The binder, an antibody Fv, covers a mostly helical surface of an XRE family transcriptional regulator from Alphaproteobacteria. A short loop of asparagine, tryptophan and proline lies within this surface, among helices that present both nonpolar and charged side chains.

Target sequence: MTPEQCRAARAWLNWPQDALAKAANVGVSTVRDFEAGRREPTRNNLTAMKAALETGGISFVDDEKERGIKAPRST

Starting design: VH: QVQLVQSGAEVKKPGASVKVSCKASGYTFTRSNMHWVRQAPGQGLEWMGYILHGIDVANYHQNFKDRVTMTRDTSISTAYMELSRLRSDDTAVYYCARGGNYYGGGNNLDPWGQGTTVTVSS VL: DIVMSQSPSSLSASVGDRVTITCKSSQSLLDIAYGKNYLAWYQQKPGKSPKLLIYWASTLQSGVPDRFSGSGSGTDFTLTISSLQPEDFATYYCQQIYEYRTFGQGTKLEIK

The predicted pose of the binder on its target:
């Protein structure tokens, strides 16, 4: 998960940074610094943030052809 | 078009609990967080927290985290705020407000419910 | 908490006046990655729910008259009413939306 994917996923979910921080059980500064490109989170924190966004309904795409996010249609 | 309609006024005694409902219409309820804000008589606005959409998690202001529970029932597009161990200084108007911010990553509050007056007196 | 300080606490002005209300935050509200200041302004008339006026410090909410404008960045923000109308008698609140939510204490605007 890149900083750009994280911001896009949060915007898709309409989650402020403190929502992702709560859902991932990390500090708000961890989310903010990652998204600003100032600091990499630990591997465990990055995994928790990605997992929280996936639980919220986001799927990450990062293959040789494409990088992005997707979500199921409203159900 | 978007409307938030809250439950009616309540009078409570100290030590009781109150549960305020907020019924949403005119938007996809499962796509927005629901915030709660209170206002004591003659005072400013005090943010209490919000319930996230998409996951069963709430984010509470530190001043309320020991006494507040925020929930939702997506089948009836309704959010709830319950405040326990009421004190006289909990007398206020309680508002729900939709967390709106079109893909900007923040939640400004638009629209607001009409407010629910809670009076705590002995 | 990010502390929000409004000035003045109350203000009297005449119809047609230019009115300025300031709001200061205890830390920067600029999201550098997005390039937006996470500050909103609300109007509340007596006995009514608050109404969103401005978000991202300077973006006017749909349906709000263009005599309202917002400016500022980082820690210092300003709400301006360019020509005060009788219906602008209200209390105004700034709010940070950068980390959790904090309101300023409010500015009560009275018409002389």

Every structure and binding outcome described here is computed, not measured. Numbering is sequential along each chain, and residues labelled neither heavy-chain nor light-chain belong to the target.

At the start, the heavy chain covers the N14–P16 loop and its flanking helices, while the light chain forms salt bridges with D18 and R32. Each candidate is built on and compared with the baseline, the best design so far.

## Candidate 1

Substituting H to Q at heavy-chain position 53 (CDR-H2) and Y to D at light-chain position 34 (CDR-L1) is predicted to enhance binding, and both enter the baseline. Glutamine keeps a backbone hydrogen bond to W15 but loses histidine's contacts with L13, and aspartate gives up the packing against R7. These losses do not explain the gain.

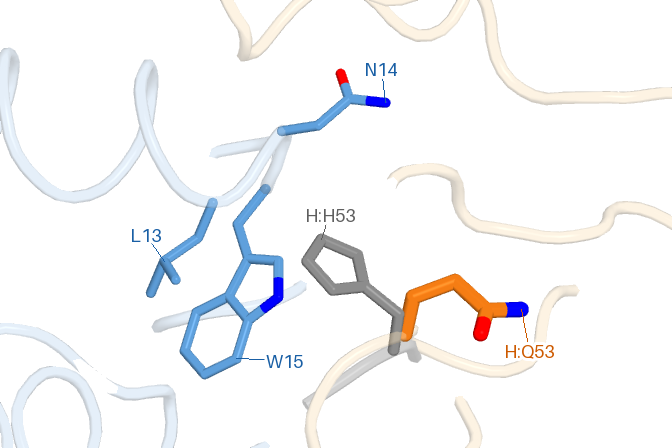
H to Q at heavy-chain position 53, old side chain gray and new orange, with target L13, N14 and W15 in blue. Only one of the repeated predictions is pictured each time, with dashes for its possible hydrogen bonds; the text counts only contacts that most of the models share.

## Candidate 2

With Q to L at heavy-chain position 53 and N to Q at heavy-chain position 59, predicted affinity goes down, so the baseline holds. The glutamine preserves contacts with D18 and K22, but the leucine loses the bond to W15. Heavy-chain N107 also leaves N14 and P16, suggesting a looser grip on the loop.

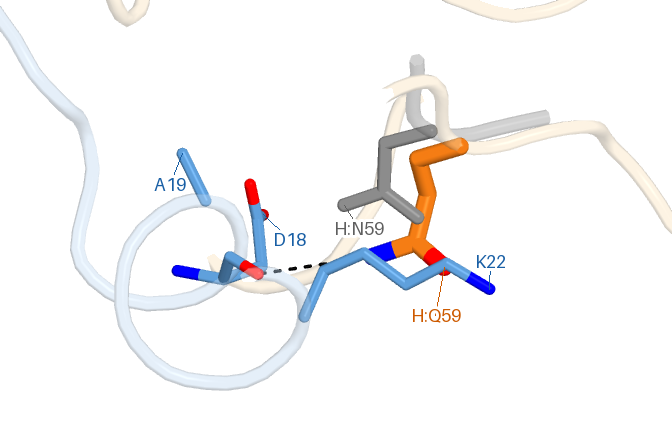
N to Q at heavy-chain position 59, with target D18, A19 and K22.

## Candidate 3

Modelled affinity after N to L at heavy-chain position 33 (CDR-H1) and V to L at heavy-chain position 57 (CDR-H2) stands above the baseline's, and both are kept. The first leucine trades a hydrogen bond to N14 for packing against P16, and the second rests on K22 and A23, where valine only grazed K22. Added nonpolar contact plausibly outweighs the hydrogen bonds lost along the loop.

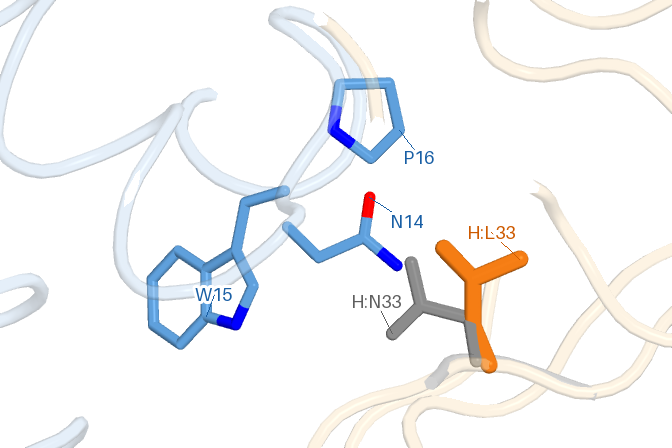
N to L at heavy-chain position 33, with target N14, W15 and P16.

## Candidate 4

Substituting L to V at heavy-chain position 57 and E to Y at light-chain position 99 (CDR-L3) is predicted to reduce binding, and neither is kept. Valine retains K22 and A23 here. Tyrosine still touches V28 but cannot replace glutamate's salt bridge with R32, the likelier cost.

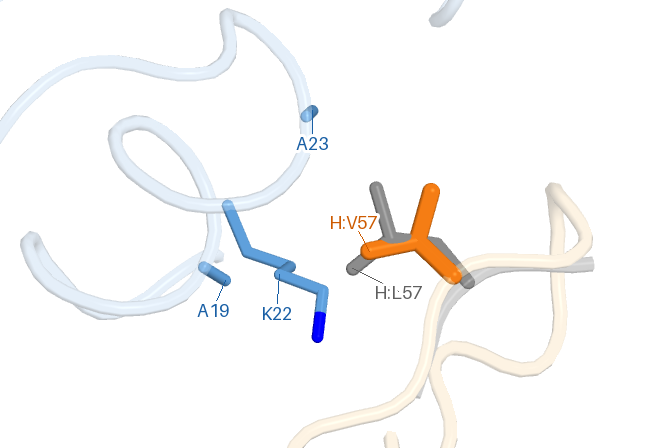
L to V at heavy-chain position 57, with target A19, K22 and A23.

## Candidate 5

With L to F at heavy-chain position 52 (CDR-H2) and N to I at heavy-chain position 107 (CDR-H3), computed affinity drops, leaving the baseline in place. Phenylalanine extends packing from W15 and A19 to K22 and A23, and isoleucine stays against P16. However, heavy-chain Y50 loses packing and heavy-chain N59 loses its bond to D18, so the ring may crowd its neighbours.

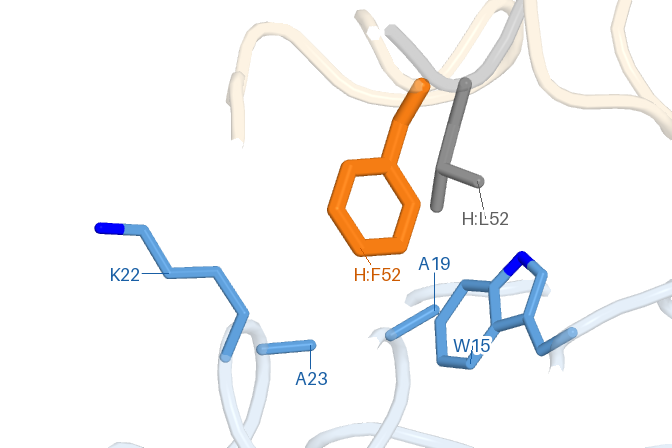
L to F at heavy-chain position 52, with target W15, A19, K22 and A23.

## Candidate 6

Predicted affinity after L to V at heavy-chain position 57 and Y to F at heavy-chain position 102 (CDR-H3) is about level with the baseline, which stays. Phenylalanine keeps the backbone bond to N14 and adds contact with A11. Valine again retains its partners, further implicating the lost salt bridge in candidate 4.

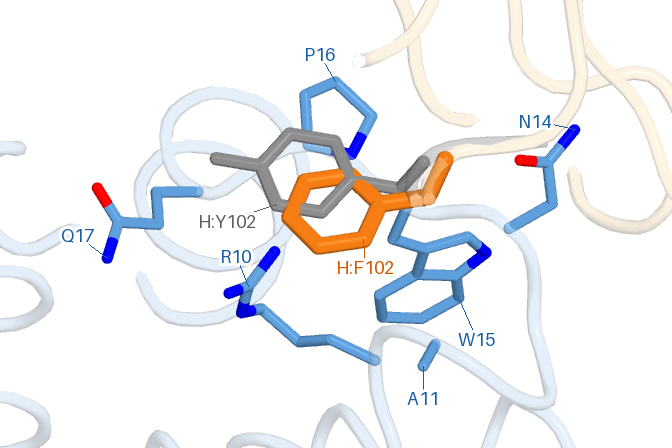
Y to F at heavy-chain position 102, with target residues including A11 and N14.

## Candidate 7

Substituting L to V at heavy-chain position 52 and Y to F at light-chain position 98 (CDR-L3) is predicted to do little to binding, and neither is adopted. The shorter valine reaches W15 but not A19. Phenylalanine lies against R32 without tyrosine's hydrogen bonds, which therefore appear dispensable.

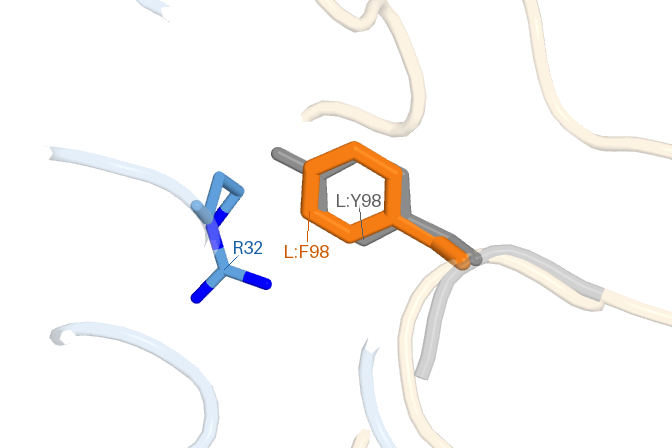
Y to F at light-chain position 98, with target R32.

## Candidate 8

With L to W at heavy-chain position 33 and R to K at light-chain position 101 (CDR-L3), modelled affinity falls sharply, and both are discarded. Tryptophan touches N14 as well as P16, and lysine keeps the salt bridge with D18. Yet light-chain Y100 loses its backbone bond and packing with D18. Either the bulky indole or the altered salt bridge geometry could be responsible.

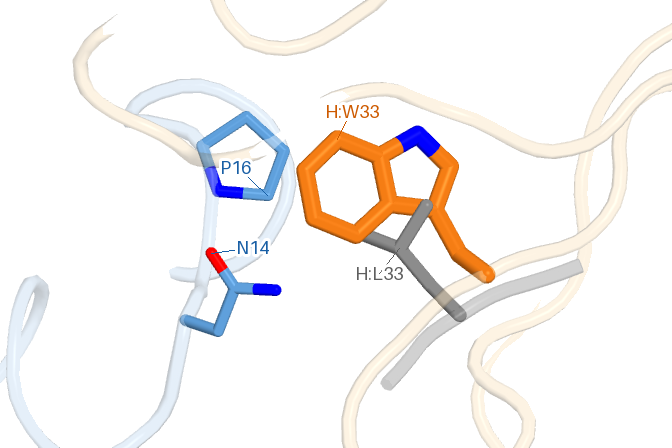
L to W at heavy-chain position 33, with target N14 and P16.

## Candidate 9

Computed affinity after Y to R at light-chain position 98 and E to A at light-chain position 99 stands below the baseline's, so neither is retained. Arginine brings positive charge close to R32, while alanine removes the salt bridge and only skims V28. Repulsion and lost attraction probably act together.

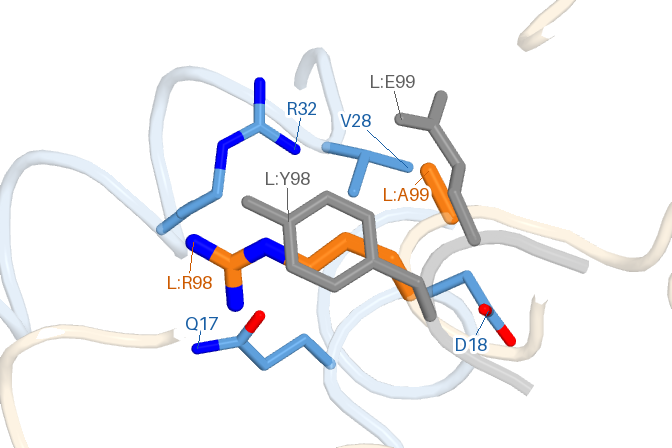
Y to R and E to A at light-chain positions 98 and 99, with target Q17, D18, V28 and R32.

## Candidate 10

Substituting R to G at heavy-chain position 31 (CDR-H1) and D to R at light-chain position 34 is predicted to weaken binding, and the baseline remains. Glycine bonds to N14 through its backbone but loses the hydrogen bond to the W12 backbone. The new arginine finds no stable partner where aspartate brushed R7. The lost bond or a positive charge near R7 may contribute.

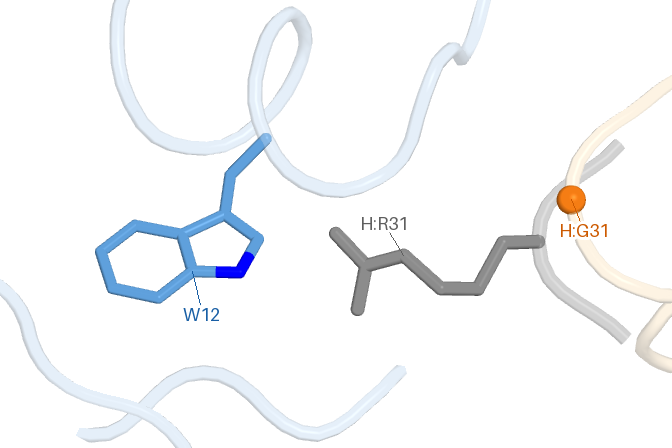
R to G at heavy-chain position 31, with target W12.

## Candidate 11

With L to I at heavy-chain position 52 and N to Y at heavy-chain position 107, predicted affinity goes up, making this the baseline. Isoleucine keeps W15 and A19, while tyrosine spreads across N14, W15 and P16, where asparagine met only P16. Broader loop coverage is a plausible cause, although heavy-chain I55 also regains T55 and light-chain D31 gains a hydrogen bond to Q17.

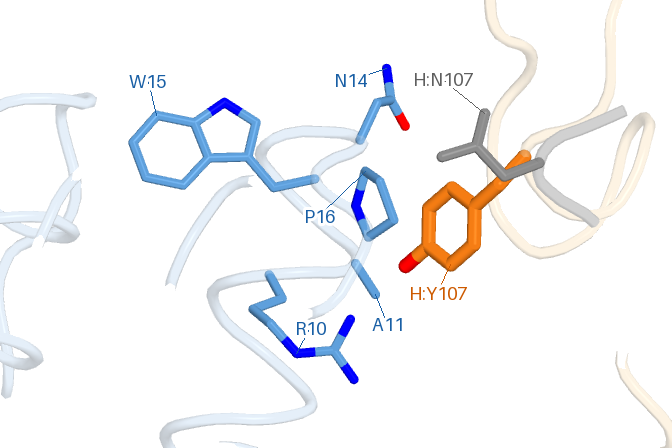
N to Y at heavy-chain position 107, with target residues including N14, W15 and P16.

## Candidate 12

Modelled affinity after L to Y at light-chain position 30 and I to L at light-chain position 32 roughly matches the baseline, which is unchanged. The first of these CDR-L1 positions has no lasting target contact with either residue. The second swaps A36 for R38, apparently an even trade.

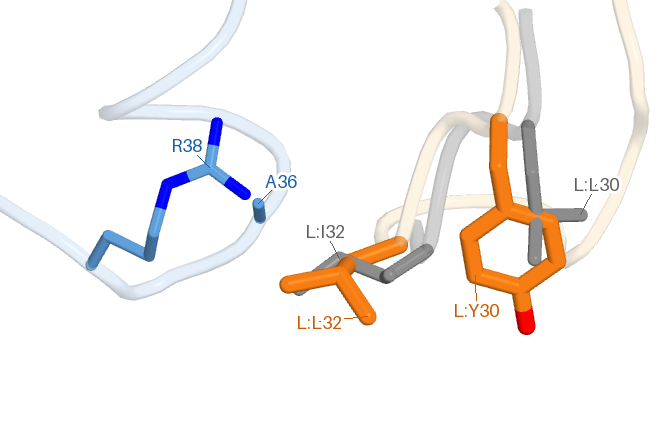
L to Y and I to L at light-chain positions 30 and 32, with target A36 and R38.

## Candidate 13

Substituting N to D at heavy-chain position 59 and D to Q at light-chain position 31 is predicted to leave binding much the same, and neither is kept. Aspartate adds a salt bridge with K22, and glutamine keeps the bond to Q17 while reaching R32. The cost of desolvating the charges, or a lost bond from light-chain Y98 to R32, may offset these gains.

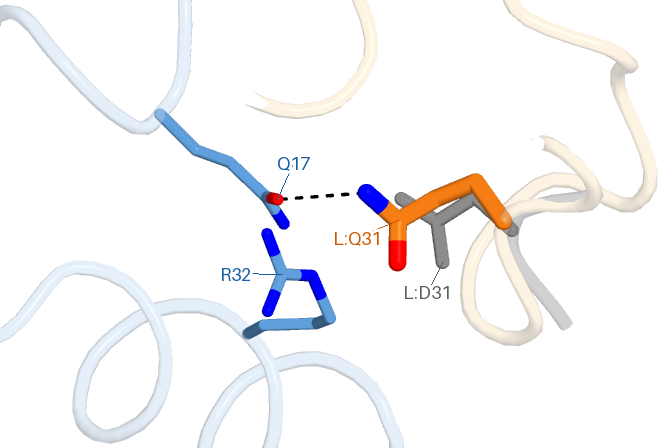
D to Q at light-chain position 31, with target Q17 and R32.

## Candidate 14

With N to Y at heavy-chain position 59 and Y to F at heavy-chain position 107, computed affinity is essentially flat, and the baseline holds. The new tyrosine rests on K22 as asparagine did. Phenylalanine still covers N14, W15 and P16, suggesting that the ring matters more there than the hydroxyl.

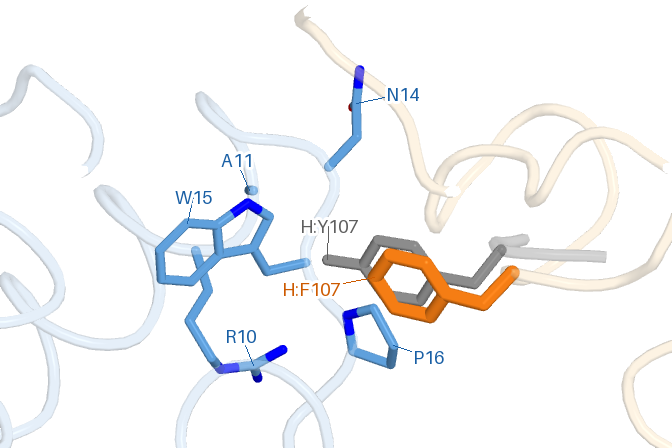
Y to F at heavy-chain position 107, with target residues including N14, W15 and P16.

## Candidate 15

Predicted affinity after Y to L at heavy-chain position 50 (CDR-H2) and I to L at heavy-chain position 52 stands far below the baseline's, and both are dropped. Tyrosine's hydrogen bonds to D18 and the A19 backbone vanish, both positions lose packing against A19, and heavy-chain Y107 slips off N14 and W15. Because earlier baselines carry heavy-chain L52, removing the tyrosine is the likelier cause.

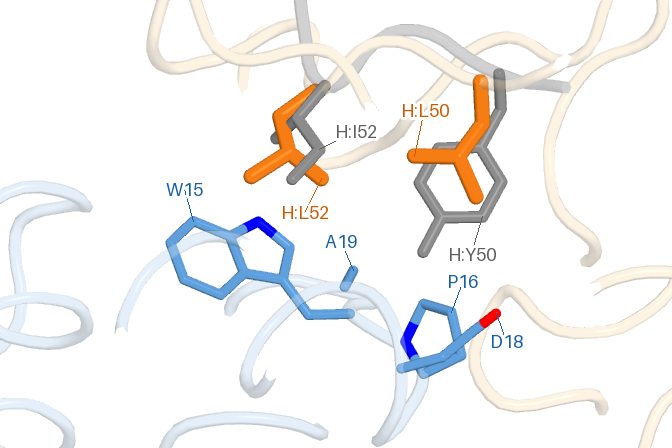
Y to L and I to L at heavy-chain positions 50 and 52, with target W15, P16, D18 and A19.

## What the predictions favor

Candidate 11 is the best design overall, with predicted binding far better than the start. It carries heavy-chain L33, I52, Q53, L57 and Y107, and light-chain D34.

Final design: VH: QVQLVQSGAEVKKPGASVKVSCKASGYTFTRSLMHWVRQAPGQGLEWMGYIIQGIDLANYHQNFKDRVTMTRDTSISTAYMELSRLRSDDTAVYYCARGGNYYGGGYNLDPWGQGTTVTVSS VL: DIVMSQSPSSLSASVGDRVTITCKSSQSLLDIADGKNYLAWYQQKPGKSPKLLIYWASTLQSGVPDRFSGSGSGTDFTLTISSLQPEDFATYYCQQIYEYRTFGQGTKLEIK

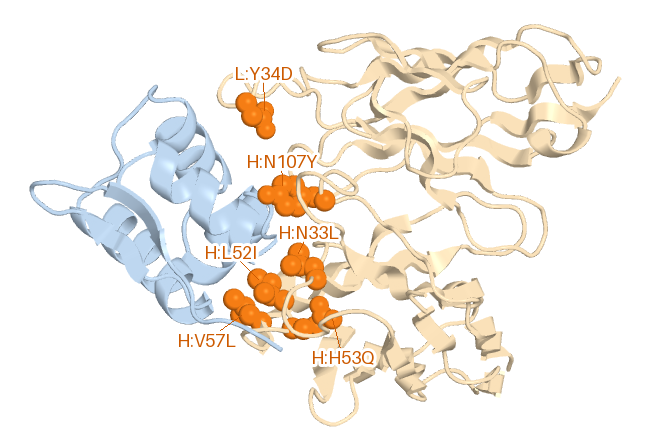
The final complex, with the target pale blue, the binder pale orange and side chains that differ from the start as orange spheres.

Because substitutions come in pairs, preferences at single positions are inferences. The predictions favor nonpolar cover over the N14–P16 loop and the following helix: an aromatic ring at heavy-chain position 107 and medium-sized aliphatic side chains at heavy-chain positions 33, 52 and 57. At D18, they favor hydrogen bonds from heavy-chain Y50 and the light-chain Y100 backbone, together with the salt bridge from light-chain R101. At R32, they favor an acid at light-chain position 99 beside an aromatic ring at light-chain position 98.

The predictions disfavor bulky rings at heavy-chain positions 33 and 52, positive charge beside R32, and loss of the salt bridge to R32. Above all, they favor leaving the contacts around D18 intact, since both of the largest predicted losses disturb them.